Designing a Minibinder for a Halobacterial ArsR Family Regulator

A tryptophan in a helix, flanked by arginines, was the most distinctive residue of the site on this target, an ArsR family transcriptional regulator from Halobacteria. All structures and binding outcomes described here were computed, not measured.

Target sequence: MKFKVVPEPAPSIDRIAEVQRAVPLVPDGETSCCVRVMEQAGVPSQDRAKEWLTFLRALELVEETDGEYRRLPREVDPEALRSAFLQRVYLAEEVVATLDAAEEPLAAETVFERLADRLPQWERLRHTDPESVWRERVNRLLEWACTFGLAERVDGAYAGA

Starting binder, 87 residues: NELLDEMLSNPDTKEFIEYLFKEAEYNDIDDLAKKISKKFGYSEKQKEFLKRILEALDDEDMDEEELEEALEGLLILAKDYAKRKNQ

Predicted complex (target, then binder):
């Protein structure tokens, strides 16, 4: 299993660095770290902050141990972010590969449709509305792929970069 | 799925499966296996068994029989915890 949730996409990796700076260098509990992310990075709720903490763990910018989080002493490096995104975020590699294989730019719905039959039965069983969940997640993955320079927007659709 | 519905309806196993569903959103396989094993008091051997189940559940080529085997493995772990908890 790879990390499945991604936060609200941002147009620049500067947002990633901003949220990372809210996480302390000395380990602290999840509630405290979520509050810091909310207050210092303007994230609107604890649930959205948890998505950010999860994403930062996937990007290897934050470490979690026994429910405590700390900022890793790593520079935000675009090539490292692209590599971690593709390797550690569920479906990220498949989304980008779908765009790269296409002969034309694809709408987000088309990308979702091409990937939907690849979802494991377990993902379908553990969600009440798996299509709604994964349609939104594919939308976010496409936008993050653009932010990382792995995709580009073309007239309301997406193409490989 | 009948096995999953049974685990969700049985108070002795419901805690395990709900925790697994919740934590699977926020963890990769290694972190998920560690967190579940710590919460439910599993040995290193049981953690490795759990990790193999989680790897199988993530397989896009899994058929119905393989899914049922994986869910039976989860039930074994859930029942082990329930038995220890009730002693």
């Amino acid at each position: 299993m790879k990390f499945k949730v991604v936060p609200e996409p941002a147009p620049s990796i500067d947002r990633i660095a901003e949220v990372q700076r809210a996480v302390p260098l000395v380990p602290d509990g999840e509630t405290s770290c979520c509050v810091r992310v909310m207050e210092q990075a303007g994230v609107p709720s604890q649930d959205r902050a948890k998505e950010w903490l999860t994403f930062l763990r996937a990007l290897e910018l934050v470490e979690e141990t026994d429910g405590e989080y700390r900022r890793l002493p790593r520079e935000v490096d675009p090539e490292a972010l692209r590599s971690a995104f593709l390797q550690r975020v569920y479906l990220a590699e498949e989304v980008v590969a779908t765009l790269d294989a296409a002969e034309e730019p694809l709408a987000a719905e088309t990308v979702f449709e091409r990937l939907a039959d690849r979802l494991p039965q377990w993902e379908r069983l553990r969600h009440t509305d798996p299509e709604s969940v994964w349609r939104e997640r594919v939308n976010r993955l496409l936008e993050w792929a653009c932010t990382f320079g792995l995709a580009e927007r073309v007239d309301g659709a997406y193409a490989g970069a | 799925n009948e096995l999953l519905d049974e685990m969700l309806s049985n108070p002795d196993t419901k805690e395990f499966i709900e925790y697994l569903f919740k934590e699977a959103e926020y963890n990769d396989i290694d972190d998920l296996a560690k967190k579940i094993s710590k919460k439910f008091g599993y040995s290193e051997k049981q953690k490795e068994f759990l990790k193999r189940i989680l790897e199988a559940l993530d397989d896009e080529d899994m058929d119905e029989e393989e899914l049922e085997e994986a869910l039976e493995g989860l039930l074994i772990l859930a029942k082990d915890y329930a038995k220890r908890k009730n002693q």

That tryptophan, Trp122, initially lay against binder residues Leu20, Phe21, Leu57 and Leu71. The binder also met the target's first few residues and charged side chains such as Arg57, Arg126 and Arg137. Each step mutated the running best and was compared with it.

Step 1. The loop mutation D63T left predicted binding about the same. The binder's Asp63 only grazed target Gln121, and threonine did likewise, so the charge probably mattered little at this edge. The starting design remained the running best.

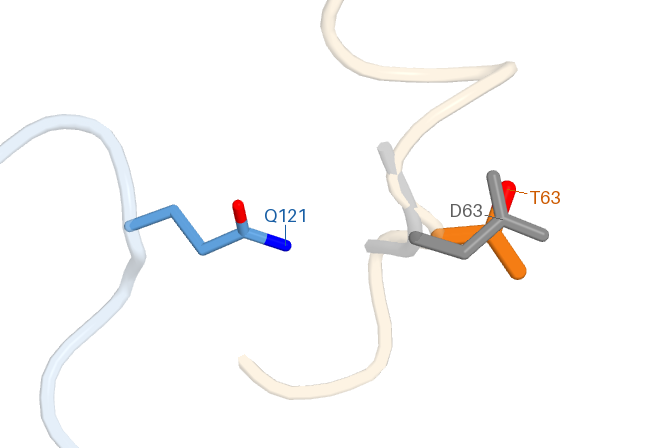
D63T is shown beside target Gln121, with the old side chain gray, the new one orange and the target blue. Here and below, any dashes link polar atoms that lie close in one sampled model; some don't hold up in repeat predictions, and the text doesn't count them.

Step 2. With E60P, in the same loop, the binder was predicted to bind more tightly. Proline rested against target Arg118, as glutamate had. Elsewhere, binder Glu25 and Asp28 gained contacts with target Val5 and Lys2, respectively. Proline restricts the backbone and may have steadied the loop in a useful shape. E60P was carried forward.

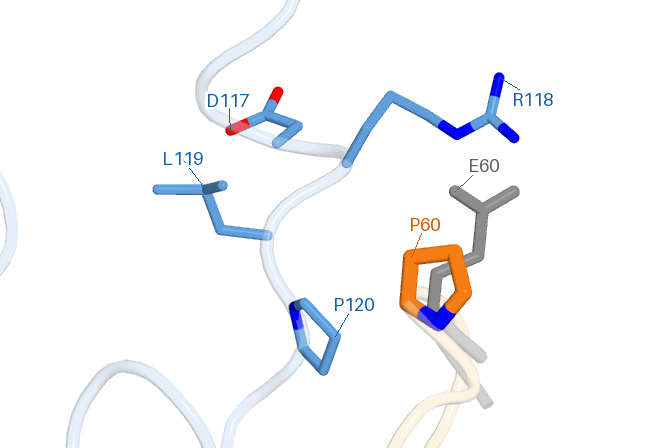
E60P is shown with target Asp117, Arg118, Leu119 and Pro120.

Step 3. Y26W and D28W, in the loop after helix 2, were together expected to hurt. Both tryptophans kept the earlier contacts, with Trp26 adding target Glu51 and Trp28 adding target Arg88. These gains did not explain the result, although extra bulk or the lost negative charge might have contributed. Neither mutation was kept.

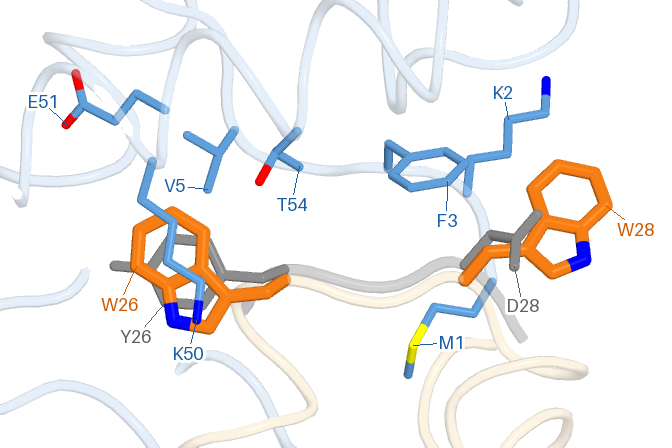
Y26W and D28W appear with target Lys2, Phe3, Val5, Lys50, Glu51 and Thr54.

Step 4. Combining E25L in helix 2 with D28V gave a binder predicted to bind far more weakly. Its Glu25 had formed salt bridges with target Arg126 and Arg137, which leucine scarcely reached. Val28 still lay against target Lys2 and Phe3, but neighboring Ile29 lost its backbone hydrogen bond to target Met1. Removing two acids beside a basic surface was a plausible cause, and the pair was discarded.

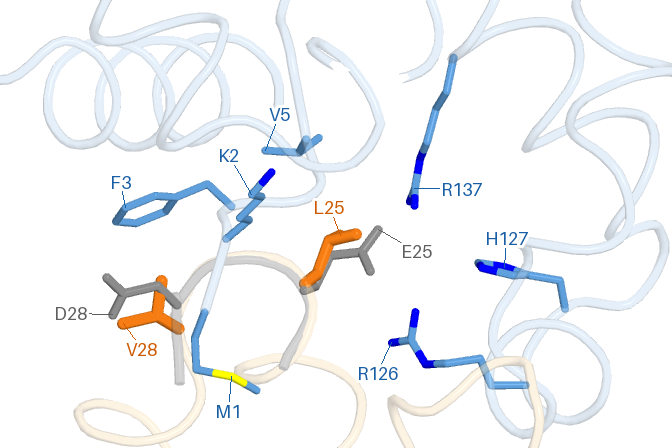
E25L and D28V appear with target Met1, Lys2, Phe3, Val5, Arg126 and Arg137.

Step 5. On its own, E25Y was expected to hurt. Tyrosine lay against target Val5 and Arg137 but could replace neither salt bridge. This single mutation suggested that the arginine pair favored a negative charge over a large contact surface. Glu25 stayed.

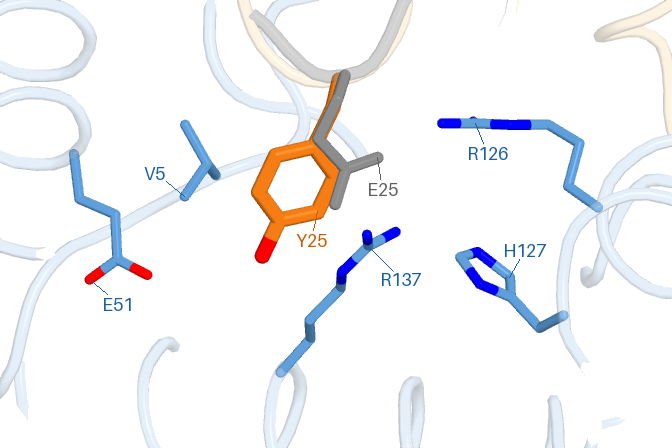
E25Y is shown with target Val5, Glu51, Arg126, His127 and Arg137.

Step 6. A binder carrying E25D and, in helix 5, L67F was predicted to bind more tightly. The shorter Asp25 kept both salt bridges and added a backbone hydrogen bond with target Lys4. Whereas Leu67 had touched only target Leu125, the broader phenylalanine also reached Gln121 and Trp122. Either change could have supplied the gain, and both entered the running best.

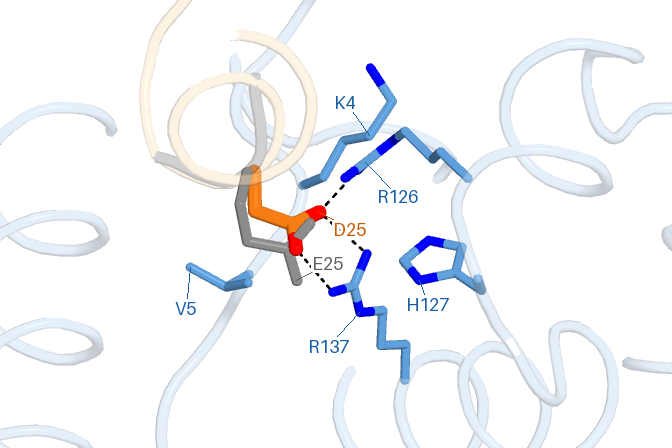
E25D is shown with target Lys4, Val5, Arg126, His127 and Arg137.

Step 7. F21M in helix 2 and M62H in a loop made no appreciable difference to predicted binding. Met21 preserved the ring's contacts with target Trp122 and Arg126, suggesting that another nonpolar side chain could serve there. His62 lost the backbone hydrogen bond to target Gln121. The running best was unchanged.

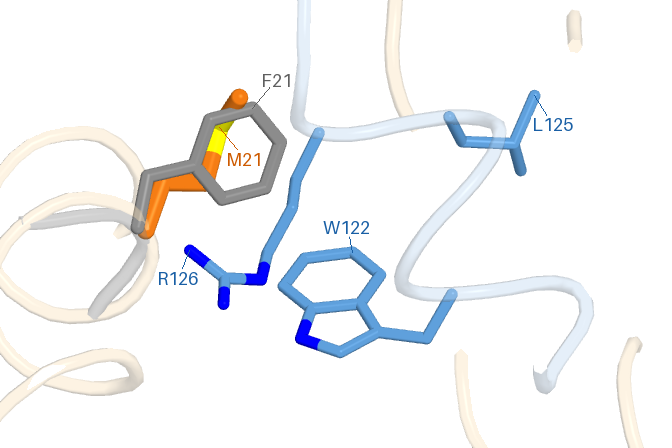
F21M appears beside target Trp122, Leu125 and Arg126.

Step 8. The loop mutations Y26F and D59L were expected to hurt greatly. The variant could not be placed reliably on the target, so its contacts were unknown. Previously, binder Tyr26 had lain against target Val5, Lys50 and Thr54, while Asp59 had only brushed target Pro120. Losing the tyrosine hydroxyl or exposing a leucine might have been responsible. Both mutations were dropped.

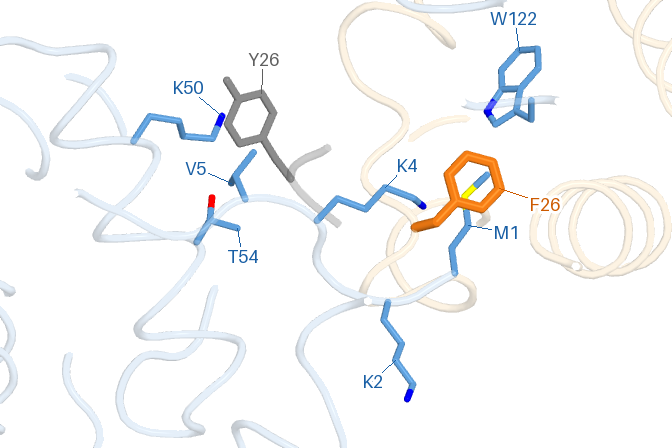
Y26F is laid onto the earlier design's pose, with target residues including Val5, Lys50 and Thr54.

Step 9. After D28R, the binder was predicted to bind more weakly. Arginine kept the loop's contact with target Phe3 and added Lys2, but brought a positive charge near Arg88. A preference for an acid in this basic neighborhood would fit both this result and those of steps 3 and 4. Asp28 was retained.

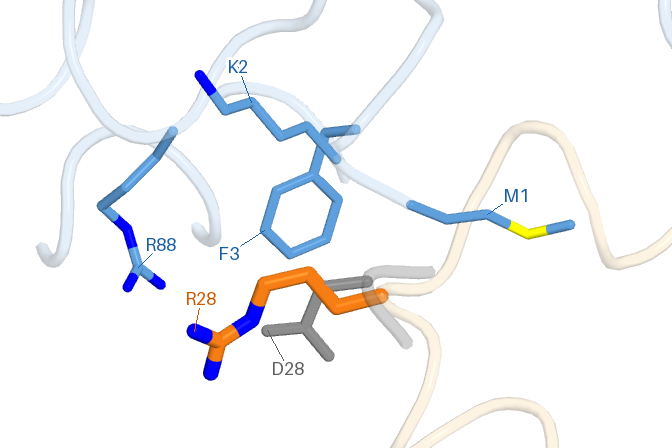
D28R is shown with target Met1, Lys2, Phe3 and Arg88.

Step 10. Pairing D25N with L57F in helix 4 was expected to hurt. Neutral Asn25 made hydrogen bonds to target Arg126 and Arg137 in place of salt bridges, and lost the backbone bond to Lys4. Phe57 stayed against target Trp122 and also reached Met1. The lost charge offered an explanation consistent with step 5, though L57F was not tested alone. Neither was kept.

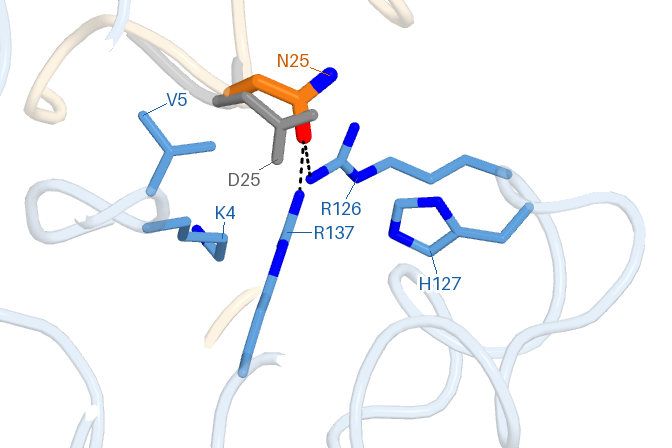
D25N appears with target Lys4, Val5, Arg126, His127 and Arg137.

Step 11. With I29F in helix 3 and L71Y in helix 5, the design was predicted to bind far more weakly. Binder Ile29 had touched target Met1 and shared a backbone hydrogen bond with it, but Phe29 made no lasting contact. Tyr71 remained against target Trp122, while binder Tyr26 lost target Val5 and Lys50. One or both larger side chains may have shifted the interface, and the pair was rejected.

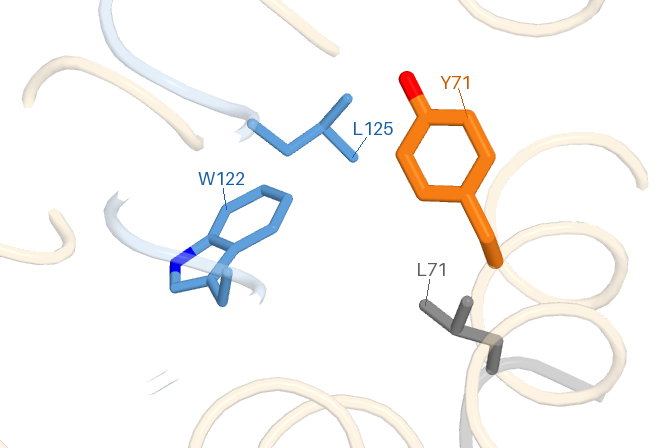
L71Y is shown beside target Trp122 and Leu125.

Step 12. N27W and D59F, both in loops, were expected to hurt severely. Binder Asn27 had made a hydrogen bond to target Arg57, whereas tryptophan merely lay against Arg57 and Glu64. Phe59, like the aspartate, hardly met target Pro120. Either the lost polar bond or a poorly buried ring could have been costly. The running best stood.

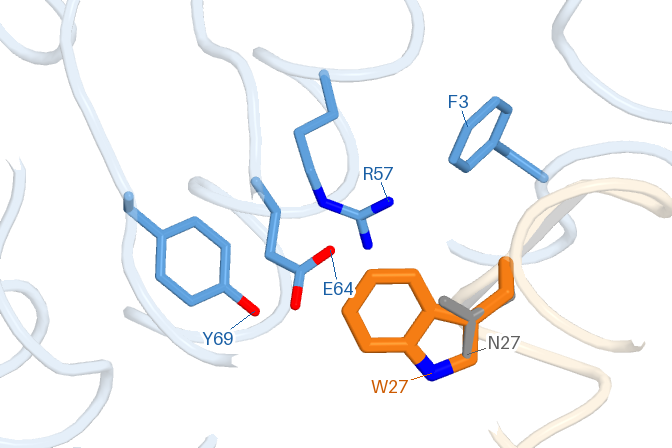
N27W appears with target Phe3, Arg57, Glu64 and Tyr69.

Step 13. The variant with P60E and F67I was predicted to bind more weakly. Glu60 still met target Arg118, but Ile67 lost the ring's contacts with target Gln121 and Trp122 and only skimmed Leu125. Step 2 had already favored proline over glutamate, so the decline could not be assigned to the missing ring alone. Pro60 and Phe67 stayed.

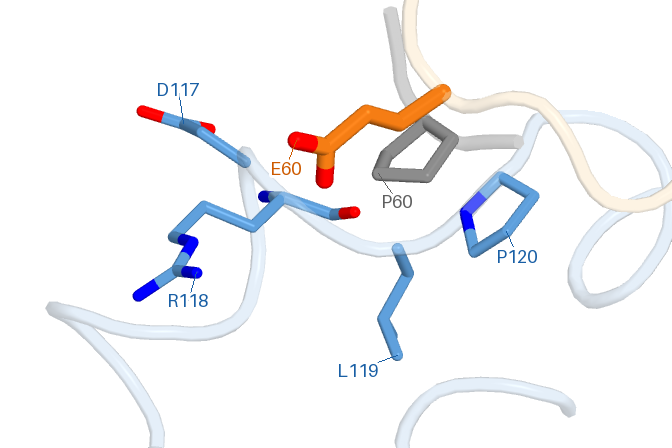
P60E is shown with target Asp117, Arg118, Leu119 and Pro120.

Step 14. L54I in helix 4 and D59T in the following loop were together expected to help. Leu54 had touched target Met1, whereas Ile54 met Trp122 on the target. Thr59 lay only lightly against target Pro120 and Gln121. Binder Ala24 also reached Trp122, and binder Leu4 and Phe21 gained target Leu125, although Asp25 lost its backbone bond to target Lys4. Closer packing around the tryptophan's helix may have outweighed that loss. Both mutations were carried forward.

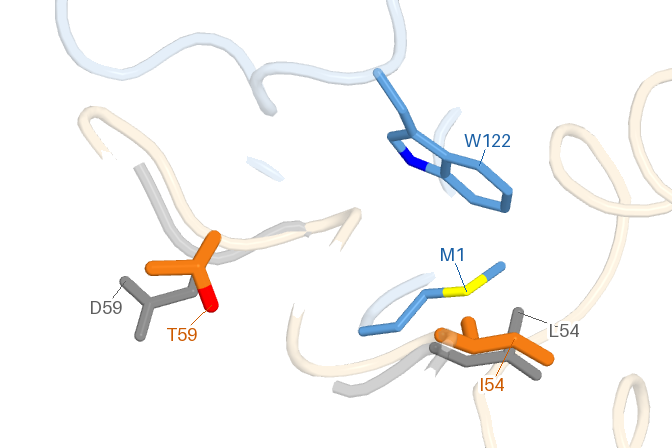
L54I and D59T appear with target Met1 and Trp122.

Step 15. Introducing K22E in helix 2 and D31S in helix 3 gave a design predicted to bind more weakly. Binder position 22 had no persistent target contact before or after. Asp31 had formed a salt bridge with target Arg57, which serine reduced to a hydrogen bond. That seemed the likelier cause, though an indirect effect of K22E remained possible. Neither was adopted.

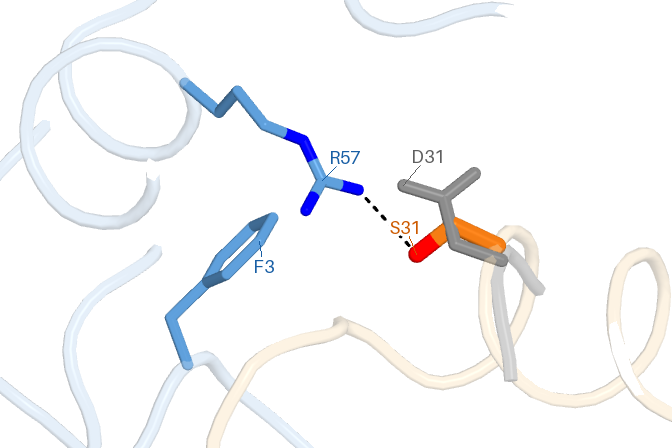
D31S is shown beside target Phe3 and Arg57.

The best design overall came from step 14 and carried E25D, L54I, D59T, E60P and L67F. It was predicted to bind far more tightly than the starting binder, and its interface was modelled with confidence.

Final sequence: NELLDEMLSNPDTKEFIEYLFKEADYNDIDDLAKKISKKFGYSEKQKEFLKRIIEALDTPDMDEEEFEEALEGLLILAKDYAKRKNQ

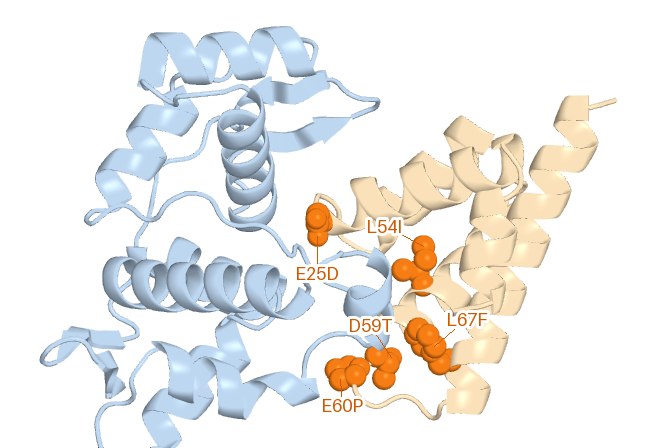
The whole final complex is shown with the target pale blue, the binder pale orange and the side chains that differ from the start as orange spheres.

The predictions favored a binder that surrounded target Trp122 and Leu125 with nonpolar side chains. In the final design these were Leu4, Leu20, Phe21, Ala24, Ile54, Leu57, Phe67 and Leu71, with methionine apparently tolerated at position 21. Nearby, proline at binder position 60 suited the loop against target Arg118.

They also favored acids facing the target's basic residues: at binder position 25 for Arg126 and Arg137, at 28 near Lys2 and Arg88, and probably at 31 for Arg57. Among these acids, binder Tyr26 supplied packing, Asn27 a hydrogen bond to target Arg57, and Ile29 a backbone bond to target Met1. The clearest changes to avoid were removing the charge at position 25 and reversing it at 28. On the less direct evidence of paired mutations, the predictions also disfavored new aromatic side chains at positions 26 to 29, tyrosine at 71 and large nonpolar residues at 59.